Side-chain swaps in a nanobody designed against a KTSC domain-containing protein

The target, a KTSC domain-containing protein from Pseudomonadota: MTVNIAMEAVNSSQIHSIGHDAATNTLAIRFKQRGEPAALYHYQNVTADDFAAFKGAESIGSHFGRCFKADTERFPFQRINEEKTEE

The starting nanobody: QVQLVESGGGLVQAGGSLRLSCAASGFTDKIYVMAWYRQAPGKEREWVAAIMARDGSTKYADSVKGRFTISRDNAKNTVYLQMNSLKPEDTAVYYCYVVSYNNYWGQGTQVTVSA

The predicted pose of the binder on its target:
């Protein structure tokens, strides 16, 4: 069972929605594939200040590529398996 | 294989203290976050406290600030929750949660605080 993080839609060709869990410093990103919402990823070590800068960026996709994707040592990540059964 | 072993739960009178432990073993990847959640009967599981492996910083839910302290023994890969000034409202099953390459939950330990 993975902690559910509230998501907010963004305007980006690559990213559908983003969210942040300040309790665990976790950034959640739902990517697009062929224009549709697709895989969910969690990035670790993302502070509330980091998320505010990301959310406020002029280009969400550019900021992701420059700041999070480029620095996997600082921001390790995991693809979230959404077929998990918790019932 | 990854194992999370929780201990320290039990029955305590209001105003009392308990110390929960969660021993993490079998991790081959880095642990990024260790945290405690709790679930009272008929309620959703709620976050209690977390400790960040990167810098050791700690975070607490408002309902437990000043009463609970999370800490970690890196040598033993163990996280603790010191619970002081316990209230009946703290009664719940307490779960250890570990964020690594995958996310893991413990089986839970019951804490019961009597009036």
């Amino acid at each position: 069972m993975t902690v559910n993080i509230a998501m907010e839609a963004v305007n980006s060709s690559q990213i559908h929605s983003i969210g942040h869990d300040a309790a665990t410093n976790t950034l959640a990103i739902r990517f697009k594939q062929r224009g549709e919402p697709a895989a969910l990823y969690h990035y670790q070590n993302v502070t509330a200040d980091d998320f505010a800068a990301f959310k406020g960026a002029e280009s969400i996709g550019s900021h992701f590529g420059r700041c999070f994707k480029a620095d996997t040592e600082r921001f390790p990540f995991q693809r979230i398996n959404e077929e998990k059964t918790e019932e | 294989q990854v194992q999370l072993v929780e201990s320290g739960g039990g029955l305590v009178q209001a105003g009392g203290s308990l110390r929960l432990s969660c021993a993490a073993s079998g991790f081959t990847d880095k642990i990024y976050v260790m945290a405690w959640y709790r679930q009272a009967p008929g309620k959703e599981r709620e976050w209690v406290a977390a400790i960040m492996a990167r810098d050791g910083s700690t975070k607490y839910a408002d309902s437990v600030k000043g009463r609970f302290t999370i800490s970690r023994d890196n040598a033993k890969n163990t996280v603790y929750l010191q619970m002081n000034s316990l209230k009946p409202e703290d009664t719940a099953v307490y779960y250890c949660y570990v964020v690594s390459y995958n996310n893991y939950w413990g089986q839970g330990t019951q804490v019961t605080v009597s009036a």

The site comprised the target's N-terminal residues M1 to V3, the stretch from D21 to T26, the patch formed by H42, Q44 and N45, and a segment running from E73 to I80. Residues are numbered sequentially along each chain, not by an antibody scheme. All structures and outcomes here were computed, and none was checked by experiment. Each variant carried one swap in the nanobody and was compared with the baseline, the best design up to that point.

The variant with Y to A at position 97, in CDR3, was predicted to be a far worse binder than the baseline. Y97 had rested against target V3, and with alanine the complex could not be modelled reliably. A methyl group probably left too little surface to cover the valine.

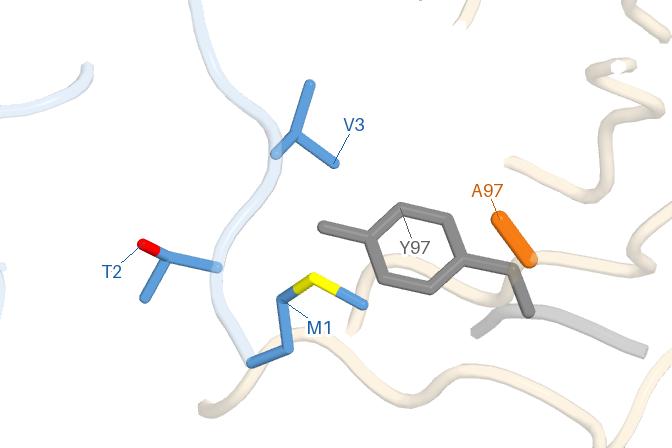
Y to A at position 97 near target M1, T2 and V3, with the old side chain in gray, the new one in orange and target residues in blue. These views use one predicted model apiece and draw its polar contacts as dashes; the text goes by what most predictions agree on, which may be fewer bonds.

With K to W at position 59, in CDR2, predicted binding deteriorated sharply. K59 had lain against target A23 and hydrogen-bonded to N25 and the backbone of A22. Tryptophan gave no dependable binding geometry, perhaps because a rigid ring could not reach these polar partners as a flexible lysine did.

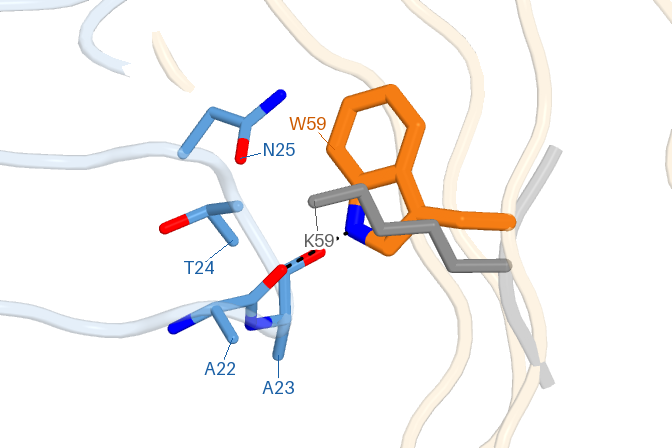
K to W at position 59, with target A22, A23, T24 and N25.

For N to Y at position 103, in CDR3, affinity was estimated to be higher than that of the baseline. N103 had made a hydrogen bond to target Q78. Tyrosine kept a bond to Q78, added others to H42 and Q44, and packed against T2 and H42, although nanobody V99 lost its contact with Q44. The larger side chain appeared to bridge separate parts of the site. This variant became the baseline.

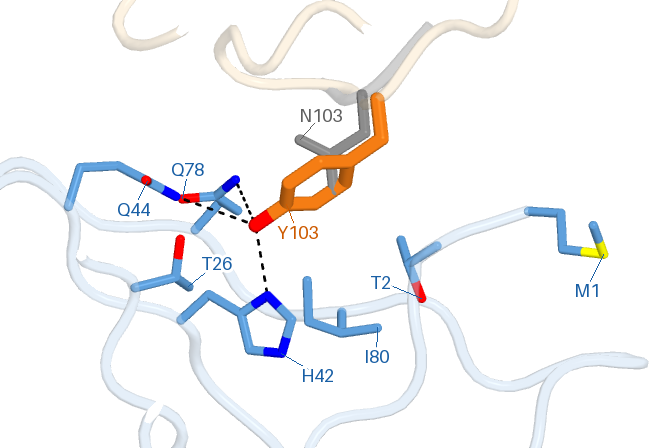
N to Y at position 103, with target T2, H42, Q44, Q78 and nearby residues.

Swapping V to I at position 33, in CDR1, gave a much poorer predicted binder. V33 had sat against target T24, and the isoleucine variant could not be placed with confidence. One extra carbon may have overfilled a close fit, though no reliable structure was available to show this.

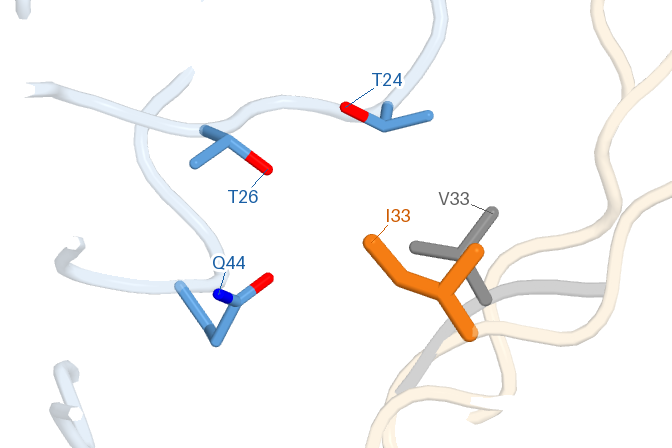
V to I at position 33, with target T24, T26 and Q44.

After K to M at position 59, modelled binding declined. Methionine only grazed target A22, A23 and N25, and a new contact between nanobody W105 and target M1 did not compensate. Methionine resembles lysine in shape but lacks its charged amino group. Together with the tryptophan result, this suggested that the lysine's hydrogen bonds mattered.

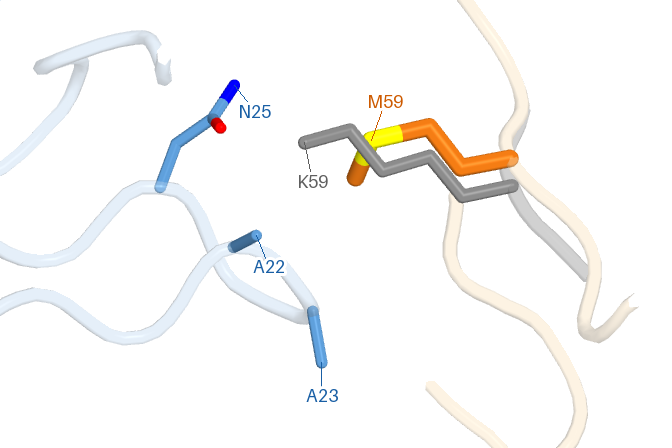
K to M at position 59, with target A22, A23 and N25.

The expected affinity for Y to A at position 103 was far below the baseline's. Alanine still touched target T2 but gave up the packing on H42 and the hydrogen bonds to H42, Q44 and Q78. The backbone bond from nanobody Y101 to Q78 also disappeared. A small residue apparently could not span this part of the site.

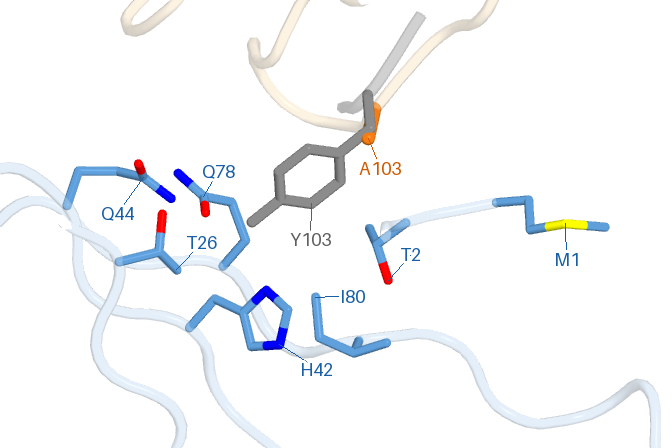
Y to A at position 103, with target T2, H42, Q44, Q78 and nearby residues.

The variant with Y to E at position 97 was a far worse binder in the predictions. No trustworthy complex emerged once the tyrosine on target V3 was replaced. A carboxylate is costly to shield from water and was probably a poor partner for the nonpolar valine.

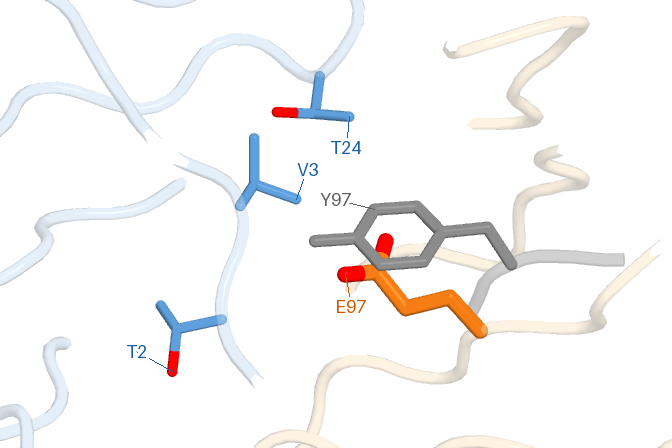
Y to E at position 97, with target T2, V3 and T24.

With Y to F at position 103, predicted binding remained about the same. Phenylalanine lost the hydrogen bonds to target H42, Q44 and Q78, and packed against T2, Q78 and I80 instead of T2 and H42. Elsewhere, nanobody Y97 gained a hydrogen bond to T2, while Y101 lost its backbone bond to Q78. The ring therefore seemed more important than the hydroxyl. The baseline kept its tyrosine.

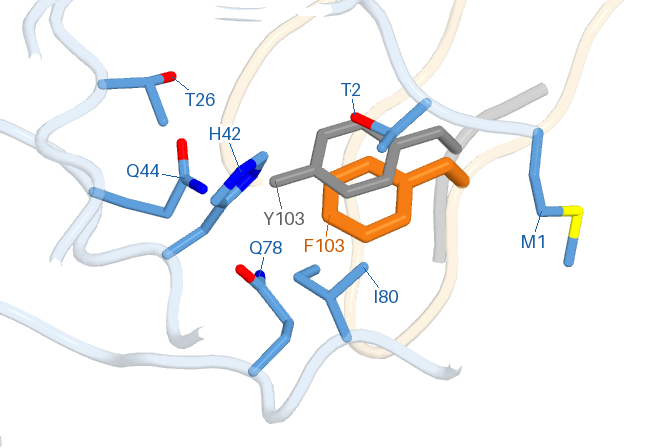
Y to F at position 103, with target T2, H42, Q78, I80 and nearby residues.

For S to H at position 100, in CDR3, estimated affinity was lower than the baseline's. In the baseline, S100 hydrogen-bonded to target Q78 through its backbone, whereas histidine made only marginal contact there. The larger side chain may have disturbed the loop without reaching anything useful.

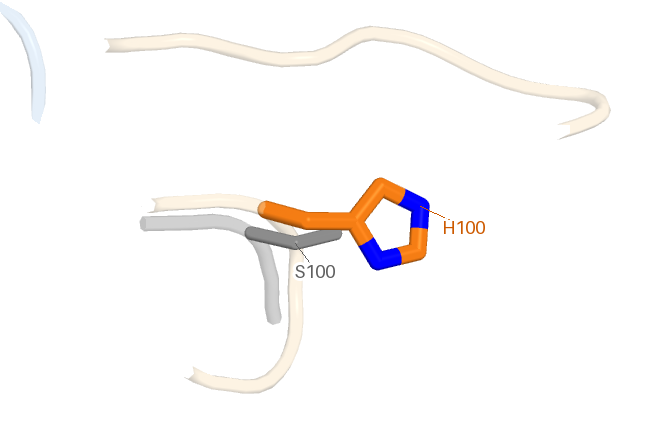
S to H at position 100, with no target residue near enough to be drawn.

Swapping Y to Q at position 97 produced a much weaker predicted binder. Glutamine scarcely reached target V3. Nanobody W105 gained contact with M1, but both the Y101 backbone and Y103 lost their hydrogen bonds to Q78. Since small, charged and neutral polar replacements all fared badly, the ring at 97 probably both covered V3 and helped to position CDR3.

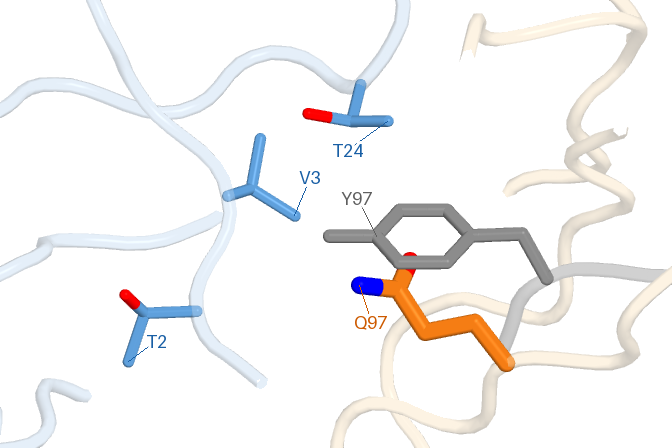
Y to Q at position 97, with target T2, V3 and T24.

With Y to F at position 32, in CDR1, modelled binding improved. Phenylalanine packed against target Q44 and P76, as tyrosine had. Nanobody Y101 gained packing on P76, while Y103 stopped packing on H42 but kept its hydrogen bonds. The tyrosine hydroxyl had made no hydrogen bond to the target, so removing it may have let the two rings settle around the nonpolar proline. This variant, carrying F32 and Y103, became the baseline.

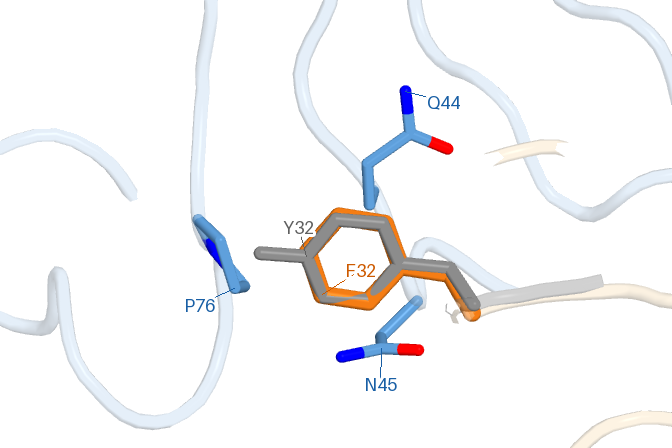
Y to F at position 32, with target Q44, N45 and P76.

The affinity of the variant with S to F at position 100 was estimated to be below that of the baseline. The backbone bond to target Q78 survived, and nanobody Y103 regained its packing on H42, so the contacts did not explain the decline. Histidine and phenylalanine were both bulky, which suggested that the loop preferred a small residue here.

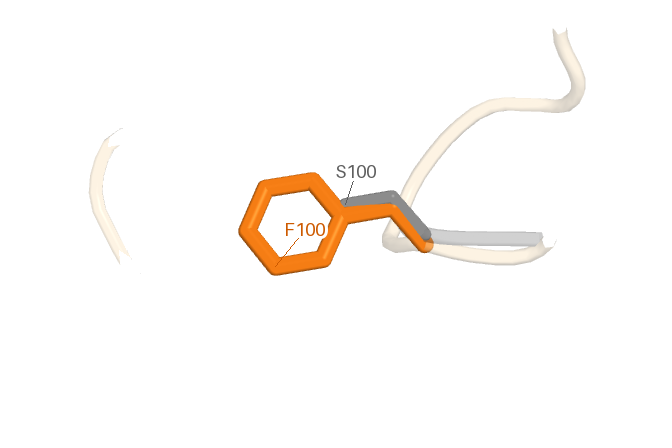
S to F at position 100, with no target residue close enough to appear.

Y to F at position 103, now alongside F32, gave a binder predicted to be about as good as the baseline. As before, the ring exchanged its hydrogen bonds for packing on target Q78 and I80 while staying on T2, and nanobody Y101 lost its backbone bond to Q78. Added packing seemed to offset the missing polar contacts in both backgrounds. Tyrosine was retained.

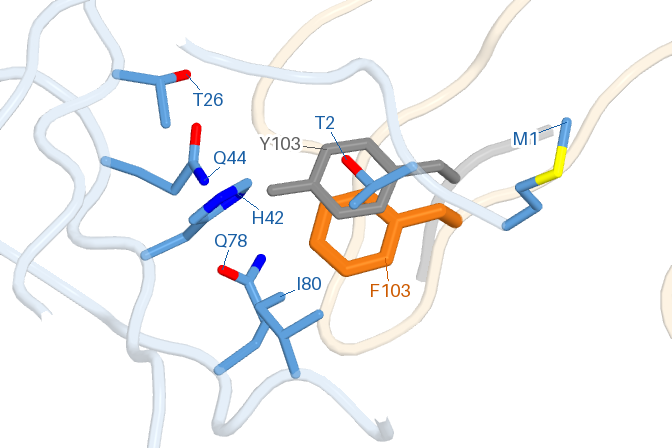
Y to F at position 103 in the F32 background, with target T2, H42, Q78, I80 and nearby residues.

After Y to P at position 101, in CDR3, computed binding weakened. Y101 had packed against target P76 and bonded to Q78 through its backbone; proline lost both interactions and only brushed Q78. Proline lacks a backbone NH and restricts loop shape, and either property could have added to the cost of removing the tyrosine.

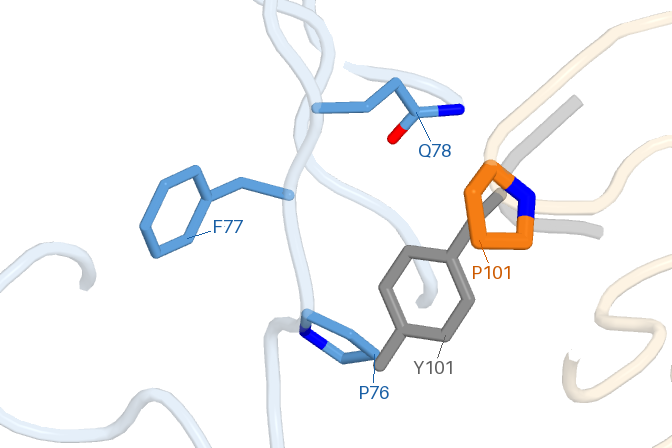
Y to P at position 101, with target P76, F77 and Q78.

For A to P at position 50, in CDR2, estimated affinity was close to the baseline's. Alanine had made little contact with target A23. Proline packed against it, but nanobody K59 ceased to, so one contact appeared simply to replace another. The swap was not carried forward.

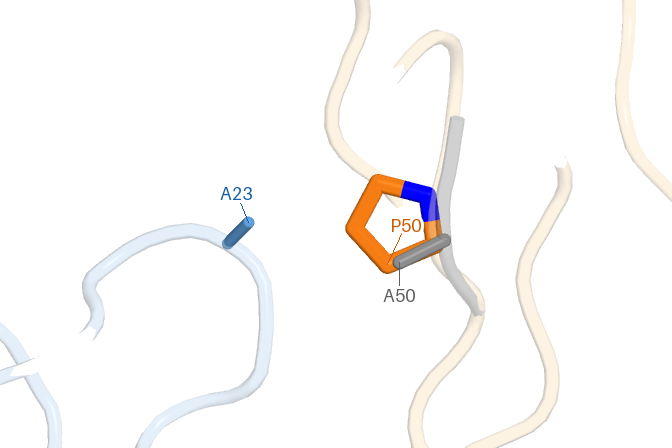
A to P at position 50, with target A23.

The variant with Y to F at position 101 was predicted to be a worse binder than the baseline. Phenylalanine preserved both the packing on target P76 and the backbone bond to Q78, leaving the decline unexplained by the contacts. Removing a tyrosine hydroxyl had thus been favorable at 32, roughly neutral at 103 and unfavorable at 101.

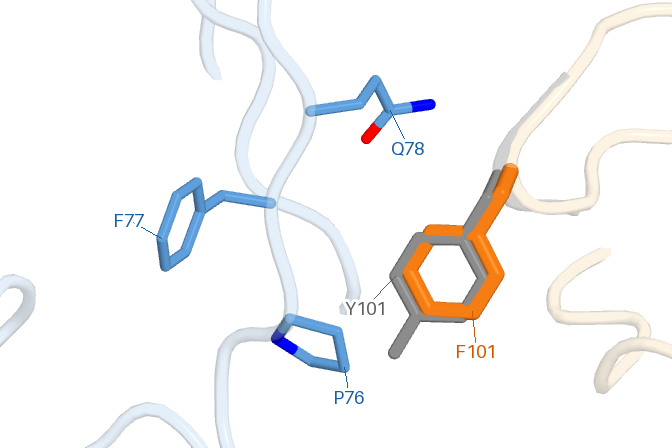
Y to F at position 101, with target P76, F77 and Q78.

The best design combined N to Y at position 103 with Y to F at position 32. It was predicted to bind far better than the starting nanobody, and its interface was modelled with confidence.

Its sequence was: QVQLVESGGGLVQAGGSLRLSCAASGFTDKIFVMAWYRQAPGKEREWVAAIMARDGSTKYADSVKGRFTISRDNAKNTVYLQMNSLKPEDTAVYYCYVVSYNYYWGQGTQVTVSA

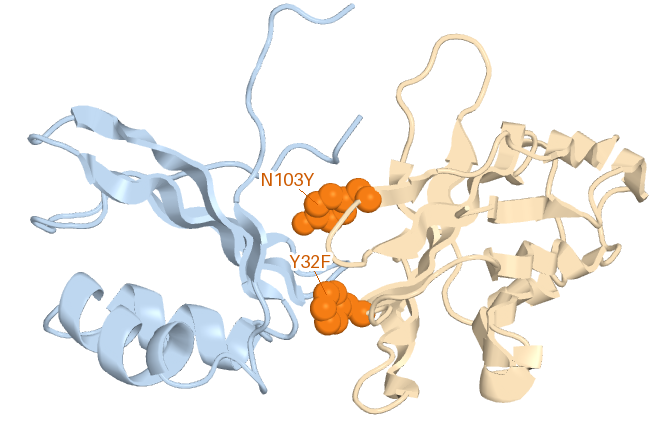
The final complex, with the target in pale blue, the nanobody in pale orange and the side chains that differ from the start as orange spheres.

Overall, the predictions favored aromatic residues at four nanobody positions: tyrosine at 97 against target V3, phenylalanine at 32 against Q44 and P76, tyrosine at 101 against P76, and either ring at 103 between T2 and Q78. They also favored lysine at 59 for its hydrogen bonds to A22 and N25, valine at 33 against T24, and serine at 100, whose backbone joined that of 101 in bonding to Q78. Nanobody Y37, W47, M52, R54, V99 and W105 also contacted the target but were never varied. The changes to avoid, by these predictions, were removing the ring at 97 or 103, placing hydrophobic residues at 59, adding bulk at 33 or 100, and replacing Y101, even with phenylalanine.